The starting design was a 65-residue minibinder that laid two helices against a largely helical surface of an Fe-S metabolism associated domain-containing protein from the Bacteroidota/Chlorobiota group. All structures were computed, and every binding outcome was a prediction drawn from a modeled interface rather than a measurement.

Target sequence: MTSPADTLDSRQRAIAEEFAFLTDWMLRYEHLIEHAKTMPPLAPEARTDDRLVRGCQSKVWLHTWQEDASGETRFRVEADSEAQIVRGLASLLVRALDGLPPDVVSDADLWFLKETGLAEHLSPNRANGLDAMVRQIREAAA

Starting design: GAREREIAAVERELAQLKRAMPNLAEYAREYAGKNPEEWDEIAKLFAQMQAKYAELQVRLRELKQ

Computed backbone of the complex, before any changes:
């Protein structure tokens, strides 16, 4: 039986391996933009002001909720942005965290962000947006 | 040997860039006038890839002489 912590680790490893295949930061950045396409857009009516990420210069919506199934609570997250780099970052966070128990999400060590090199090479604006998204996800899962 | 490994590495990166640059070009065309800060980032990235592609083509020719 795979623990939720093992699932989080496995998801991060898969992400890191995709980026490790790409030799240069430029290629990794393009892959981030392409990864955004794997996340379906939020319907316009779901893009409400209360879902906007605070402290992010680009508009990013995070829709989070918790659902109970078979006696287990699962944290759910969906996202959207018109800035594709930020949307790509959001898509990686959704891939890593969606469907895990809230305590695993709130305590998560998101080591893949360092392993991919993205945190090191993002512009200050994009890095701030990433930090804001992570903070808001942790708050929602707490 | 070492020369053959370097040739393979250069060819792999050229192939990666050849796949990535059209994607960025298409994205840049679709994005014109919609998100100026995003457009500027994409344009700079594309220019960097073009420069790298040209550099690696020269290097590959040198390695195969």
């Amino acid at each position: 039986m795979t623990s939720p912590a093992d699932t989080l680790d496995s998801r991060q490893r898969a992400i890191a391996e995709e980026f490790a295949f790409l030799t240069d930061w430029m290629l990794r950045y393009e892959h981030l933009i392409e990864h955004a396409k794997t996340m379906p857009p939020l319907a316009p009516e779901a893009r409400t002001d209360d879902r906007l990420v605070r402290g992010c210069q680009s508009k990013v919506w995070l829709h989070t909720w918790q659902e109970d199934a078979s006696g287990e609570t699962r944290f759910r997250v969906e996202a959207d942005s018109e800035a594709q780099i930020v949307r790509g970052l959001a898509s990686l966070l959704v891939r890593a965290l969606d469907g895990l128990p809230p305590d695993v999400v709130s305590d998560a060590d998101l080591w893949f962000l360092k392993e991919t090199g993205l945190a090191e090479h993002l512009s200050p604006n994009r890095a701030n947006g990433l930090d804001a998204m992570v903070r808001q996800i942790r708050e929602a899962a707490a | 040997g070492a020369r053959e490994r370097e040739i393979a590495a250069v060819e792999r990166e050229l192939a990666q860039l050849k796949r990535a640059m059209p994607n960025l070009a298409e994205y840049a065309r679709e994005y014109a006038g919609k998100n100026p800060e995003e457009w500027d980032e994409i344009a700079k990235l594309f220019a960097q890839m073009q420069a790298k592609y040209a550099e690696l083509q020269v290097r590959l020719r040198e390695l195969k002489q």

Binder helix 1 ran along target T23, L27, E30 and E34 and reached Q84. Helix 2 covered target M26, Y29 and I33 and met A83, Q84, I85 and R126. Each design below was made from, and compared with, the best so far, termed the incumbent. Replacements were carried forward only where stated.

## Design 1: E38F

Binder E38, in helix 2, packed against target A83 and Q84, hydrogen-bonded to the Q84 and I85 backbone, and formed a salt bridge with R126. The E38F variant's predicted engagement with the target faded sharply. No reliable bound arrangement emerged, plausibly because a phenyl ring could supply neither the hydrogen bonds nor the charge.

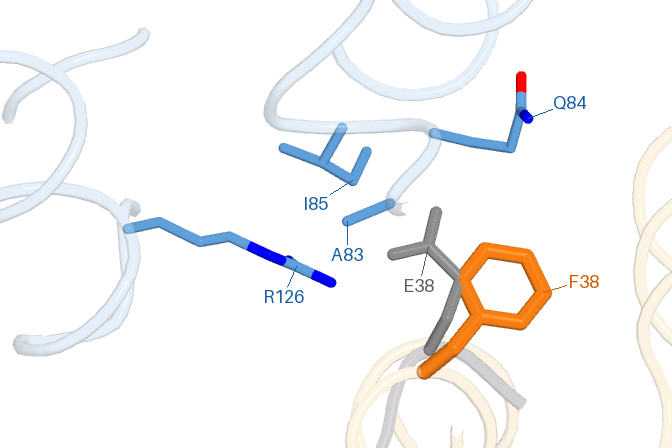
E38F beside target A83, Q84, I85 and R126, with the old side chain gray, the new one orange and target residues blue. In every panel, a dashed line is a polar contact in that particular model; the text goes by what most predictions agree on, which may be fewer bonds.

## Design 2: M49A

Binder M49, in helix 2, lay against target M26, L27 and E30. M49A was expected to weaken binding. Alanine reached only target M26, suggesting that methionine's length was needed to cover this patch.

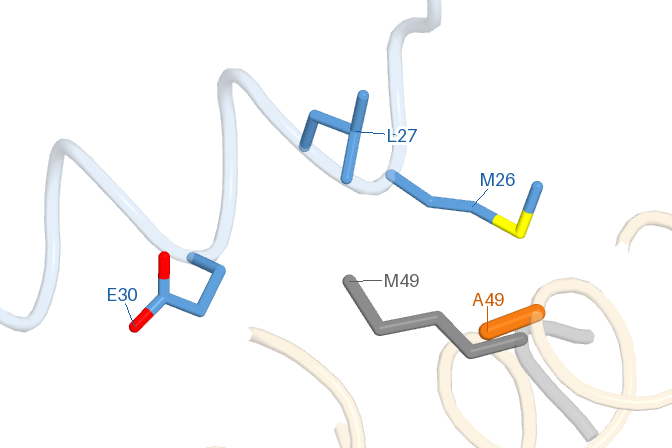
M49A with target M26, L27 and E30.

## Design 3: Y27H

Binder Y27, in helix 1, rested on target Q84. Placed in the incumbent, Y27H seemed inconsequential for predicted binding. Histidine touched target Q84 and also I33, so the smaller ring apparently served about as well.

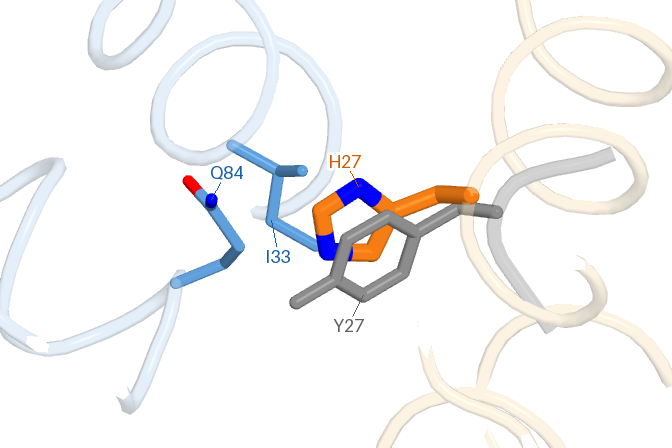
Y27H with target I33 and Q84.

## Design 4: R12L/E13M

In helix 1, binder R12 had no steady target contact, while E13 hydrogen-bonded to target T23 and sat near the like-charged D24. Predicted affinity rose with R12L/E13M, which became the incumbent. Binder L12 remained off the interface, and M13 packed against target D24 and L27. Exchanging charge repulsion for packing was a likely explanation, although neither replacement was tested alone.

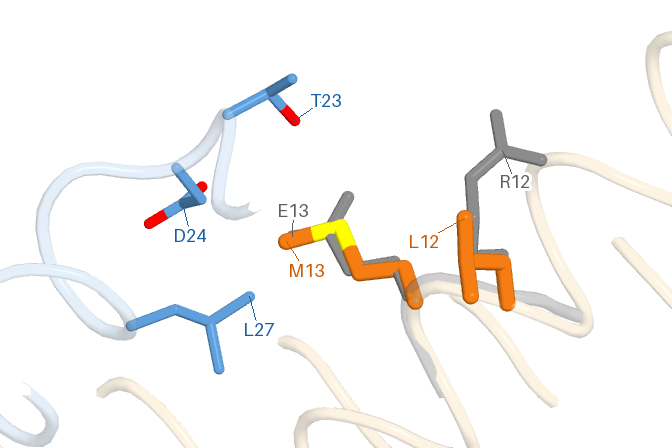
R12L/E13M with target T23, D24 and L27.

## Design 5: E41W

Binder E41, in helix 2, hydrogen-bonded to target Y29 and formed a salt bridge with R126. The E41W variant's modeled engagement fell steeply. Tryptophan packed against target Y29, I85 and R126 but made neither polar interaction, and binder E37 lost a hydrogen bond to target N125. The added bulk apparently could not compensate, even with binder E38 now pairing with target R126.

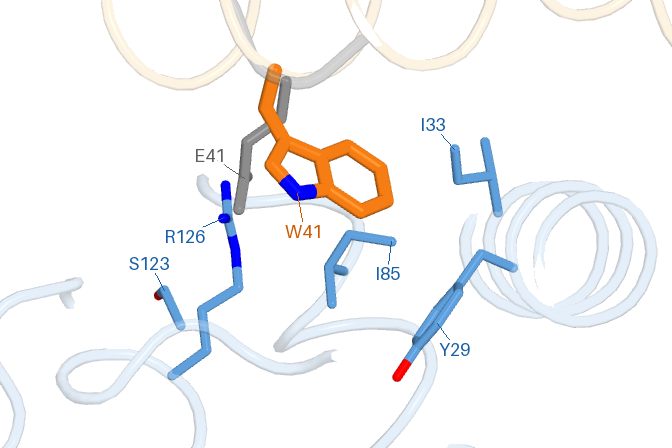
E41W with target Y29, I33, I85, S123 and R126.

## Design 6: E38T/I42L

Binder E38 contacted target A83, Q84 and I85, bonding to the backbone of the latter two, while binder I42, also in helix 2, touched target I33. E38T/I42L was expected to weaken binding greatly. Leucine kept the I33 contact, whereas threonine touched target Q84 and bonded to the E82 backbone instead. Threonine was probably too short to make the original bonds, though a cost from I42L could not be excluded.

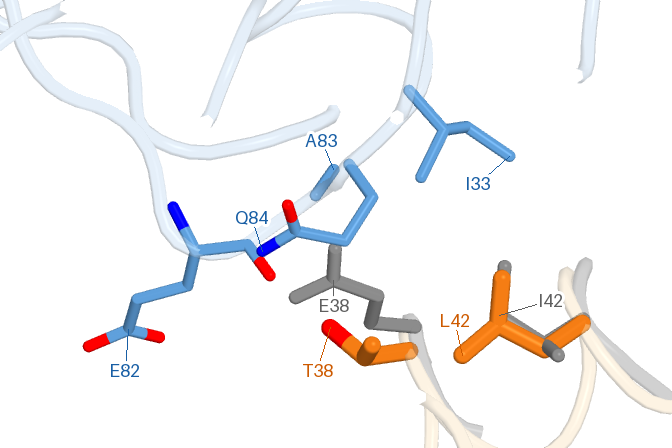
E38T/I42L with target I33, E82, A83 and Q84, the old binder laid onto the new pose.

## Design 7: E38Y

The carboxylate of binder E38 accepted hydrogen bonds from the backbone of target Q84 and I85. In the incumbent, E38Y appeared strongly unfavorable to predicted binding. The variant could not be placed confidently on the target. A hydroxyl on a bulky ring was presumably a poor substitute for a carboxylate at the start of a target helix, where exposed backbone amides favor negative charge.

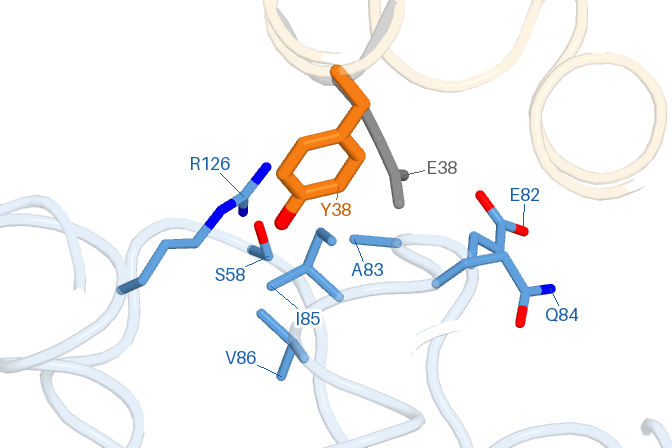
E38Y laid onto the earlier design's pose, near target S58, E82 to V86 and R126.

## Design 8: N23Y/E38Y

Binder N23, in helix 1, hydrogen-bonded to target E30 and touched E34, while binder E38 held the target Q84 and I85 backbone. Predicted affinity dropped sharply for N23Y/E38Y. The model again gave no dependable pose. E38Y alone had behaved similarly, so N23Y provided no evident rescue and its own effect remained unresolved.

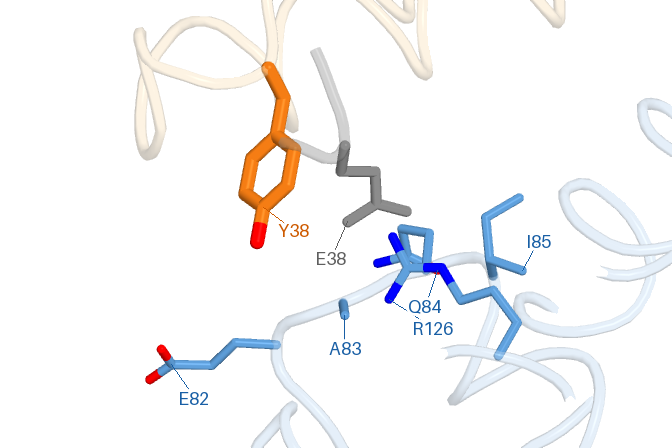
E38Y from the double variant, laid onto the earlier design's pose, near target E82 to I85 and R126.

## Design 9: M49Q

The nonpolar side chain of binder M49 spanned target M26, L27 and E30. The M49Q variant's computed engagement diminished greatly, and its position on the target was uncertain. Glutamine is about as long as methionine but polar. Taken with M49A, this suggested that the site needed hydrophobic character as well as reach.

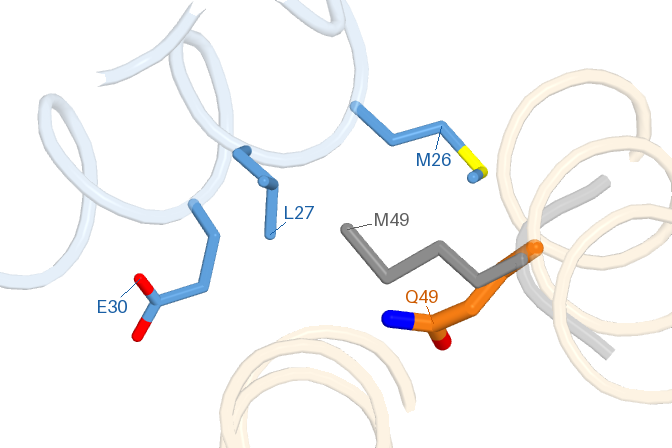
M49Q with target M26, L27 and E30.

## Design 10: Q16E

Binder Q16, in helix 1, hydrogen-bonded to the backbone of target F21 and leaned on L27. Q16E was expected to reduce binding. Glutamate retained the packing but lost the bond, probably because a carboxylate, unlike an amide, cannot donate a hydrogen to a backbone carbonyl.

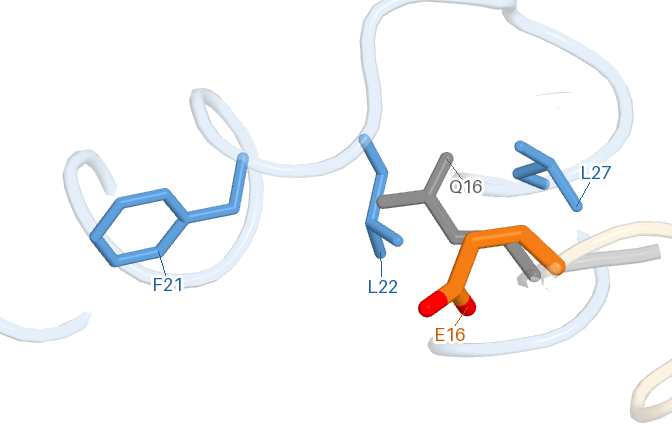
Q16E with target F21, L22 and L27.

## Design 11: L45A

Binder L45, in helix 2, sat against target M26 and Y29. Introduced into the incumbent, L45A seemed unfavorable to modeled binding. Alanine still touched target Y29 but no longer M26, consistent with a loss of useful hydrophobic packing.

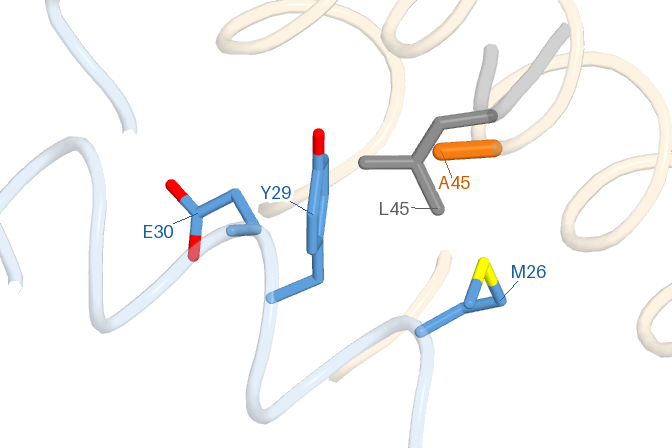
L45A with target M26, Y29 and E30.

## Design 12: N23L

The amide of binder N23 bonded to target E30 and lay beside E34. Predicted affinity went down with N23L. Leucine kept only the contact with target E34, suggesting that this acidic patch preferred a hydrogen-bond donor to a nonpolar group of similar size.

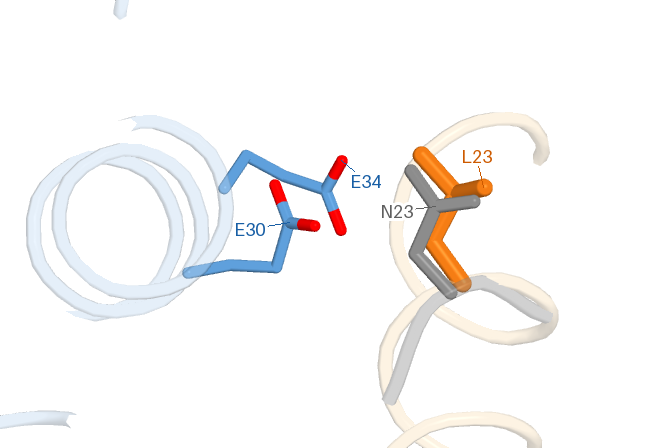
N23L with target E30 and E34.

## Design 13: M13Y

Binder M13 packed against target D24 and L27. The M13Y variant's predicted engagement intensified, and it became the incumbent. Tyrosine preserved that packing, reached target T23 and hydrogen-bonded to D24, while binder Q16 gained bonds to the side chain and backbone of target T23. A ring tipped with a hydroxyl probably suited this meeting of a polar loop and a nonpolar helix surface.

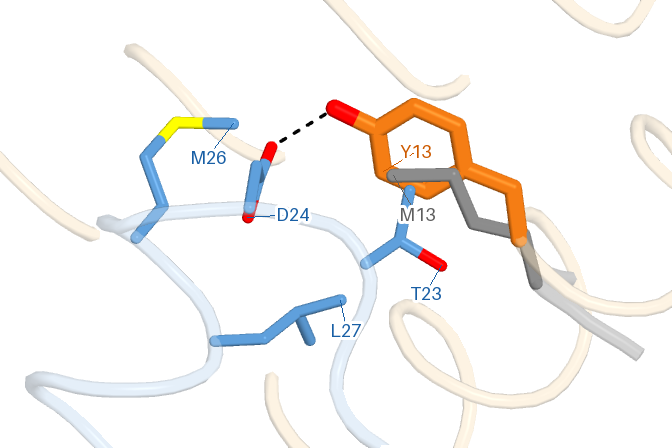
M13Y with target T23, D24, M26 and L27.

## Design 14: E38Y/L45F

Binder E38 bonded to the target Q84 and I85 backbone, and binder L45 now touched target W25, M26 and Y29. E38Y/L45F was expected to impair binding severely. Phenylalanine kept leucine's partners, but tyrosine only grazed target S58, A83 and R126, and binder Q16 lost its bonds to target T23. The earlier E38Y result made that replacement the likelier cause, leaving the effect of L45F unknown.

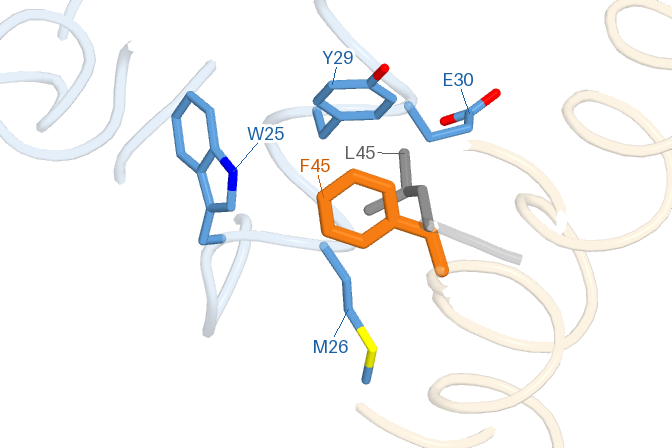
L45F with target W25, M26, Y29 and E30.

## Design 15: A28L

Binder A28, in helix 1, made no persistent contact with the target. In the incumbent, A28L appeared favorable to predicted binding, and it was carried forward. Leucine also stayed off the interface. Elsewhere, binder E41 and I42 gained packing against target Y29 and I85, respectively, while binder Y27 lost target I33, and binder L45 and Q48 lost target W25. These contacts did not clearly explain the gain, though leucine may have adjusted how the binder's helices sat together.

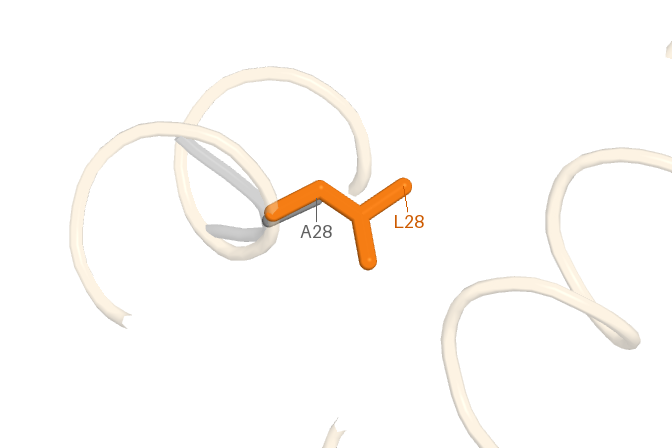
A28L, with no target residue close enough to be drawn.

## Design 16: E26K

Binder E26, in helix 1, only brushed target K37. Predicted affinity stayed essentially flat with E26K, and the incumbent was retained. Lysine found no steady partner on the target, suggesting that charge mattered little at this peripheral position.

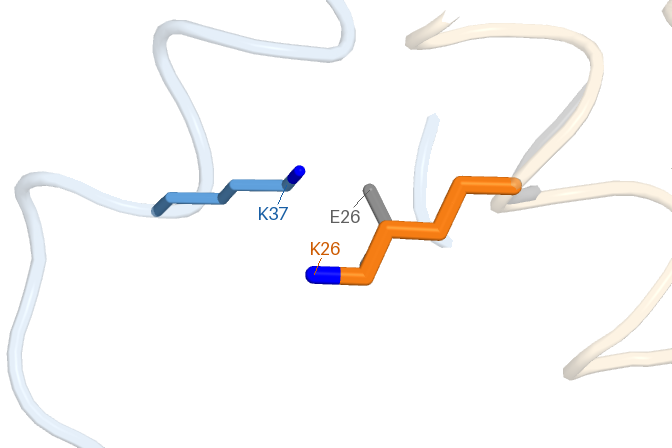
E26K with target K37.

## Design 17: E38Q/E41Q

Binder E38 bonded to the target Q84 and I85 backbone, while binder E41 engaged target Y29 and R126. The E38Q/E41Q variant's modeled engagement faded. Binder Q38 kept the bond to target Q84 but lost I85, and binder Q41 lost target Y29 and exchanged the R126 salt bridge for a hydrogen bond. Because glutamine nearly matches glutamate in shape, the result pointed to a role for the carboxylates without separating their contributions.

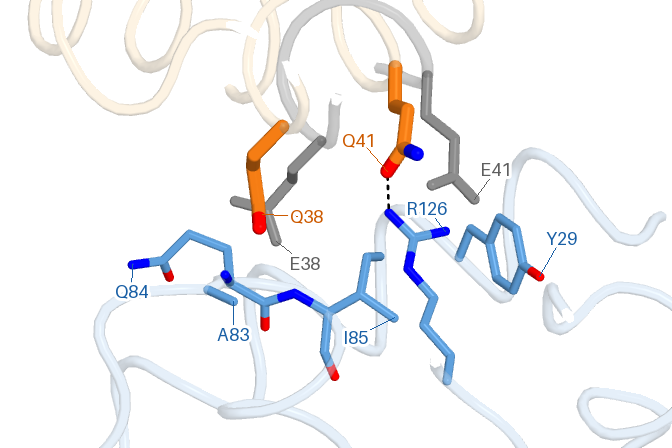
E38Q/E41Q with target Y29, A83, Q84, I85 and R126.

## Design 18: L24Y

Binder L24, in helix 1, rested against target E30. L24Y was expected to weaken binding. Tyrosine kept that contact and added hydrogen bonds to the backbone of target M26 and E30, but binder I42 lost target I85. The larger ring may have disturbed neighboring packing by more than its new bonds repaid.

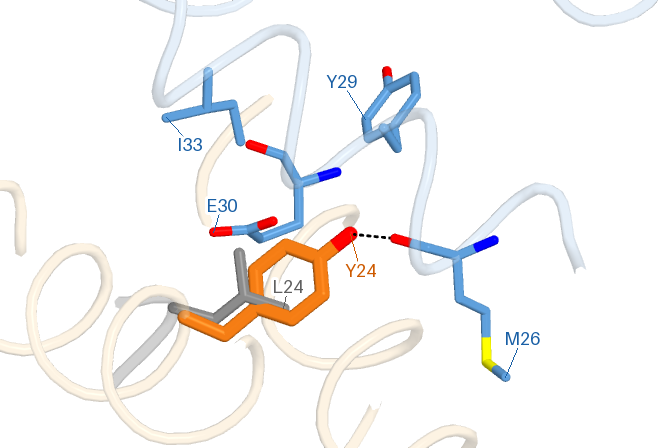
L24Y with target M26, Y29, E30 and I33.

## Design 19: Y13Q/E38I

Binder Y13 contacted target T23, D24 and L27, and binder E38 held the target segment from A83 to I85. Placed in the incumbent, Y13Q/E38I seemed highly unfavorable to predicted binding. Glutamine scarcely reached target T23 and D24, while isoleucine lay against target E82 and Q84 without the backbone bonds. Losses at both ends of the interface probably contributed, in unknown proportions.

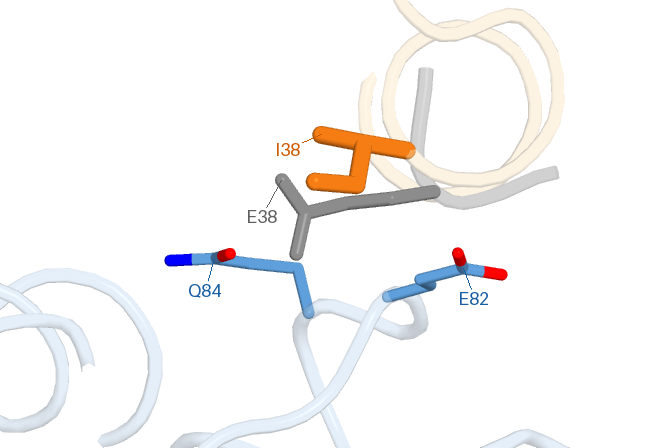
E38I with target E82 and Q84, the old binder laid onto the new pose.

## Final design and target preferences

The best overall was design 15, which carried R12L/E13Y/A28L relative to the start and was predicted to bind far better than it.

Final sequence: GAREREIAAVELYLAQLKRAMPNLAEYLREYAGKNPEEWDEIAKLFAQMQAKYAELQVRLRELKQ

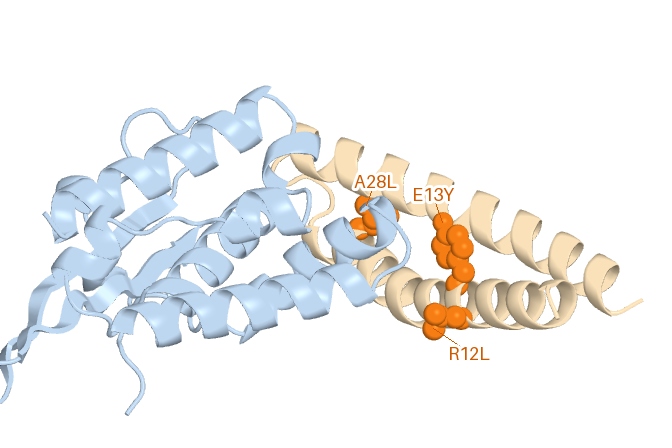
The final complex, with the target pale blue, the binder pale orange and side chains that differ from the start as orange spheres.

On binder helix 2, the predictions favored glutamate at position 38, facing the backbone of target Q84 and I85, and at position 41, facing target Y29 and R126. Aromatic replacements at either position were very costly, and even the paired glutamines fell short. Further along, the models preferred substantial nonpolar side chains, L45 and M49, over target M26, L27 and Y29. They disfavored alanine at either position, and glutamine at 49 still more.

On helix 1, the predictions favored tyrosine at position 13 beside target T23, D24 and L27, and amide donors at 16 and 23 for the target F21 backbone and E30, respectively. Leucine was preferred at 24 and, apparently indirectly, at 28, while the contribution of L12 remained unresolved. Positions 26 and 27 tolerated the replacements tried. The changes to avoid on this helix, by these predictions, were an acid at 16, a nonpolar side chain at 23 and a bulky ring at 24.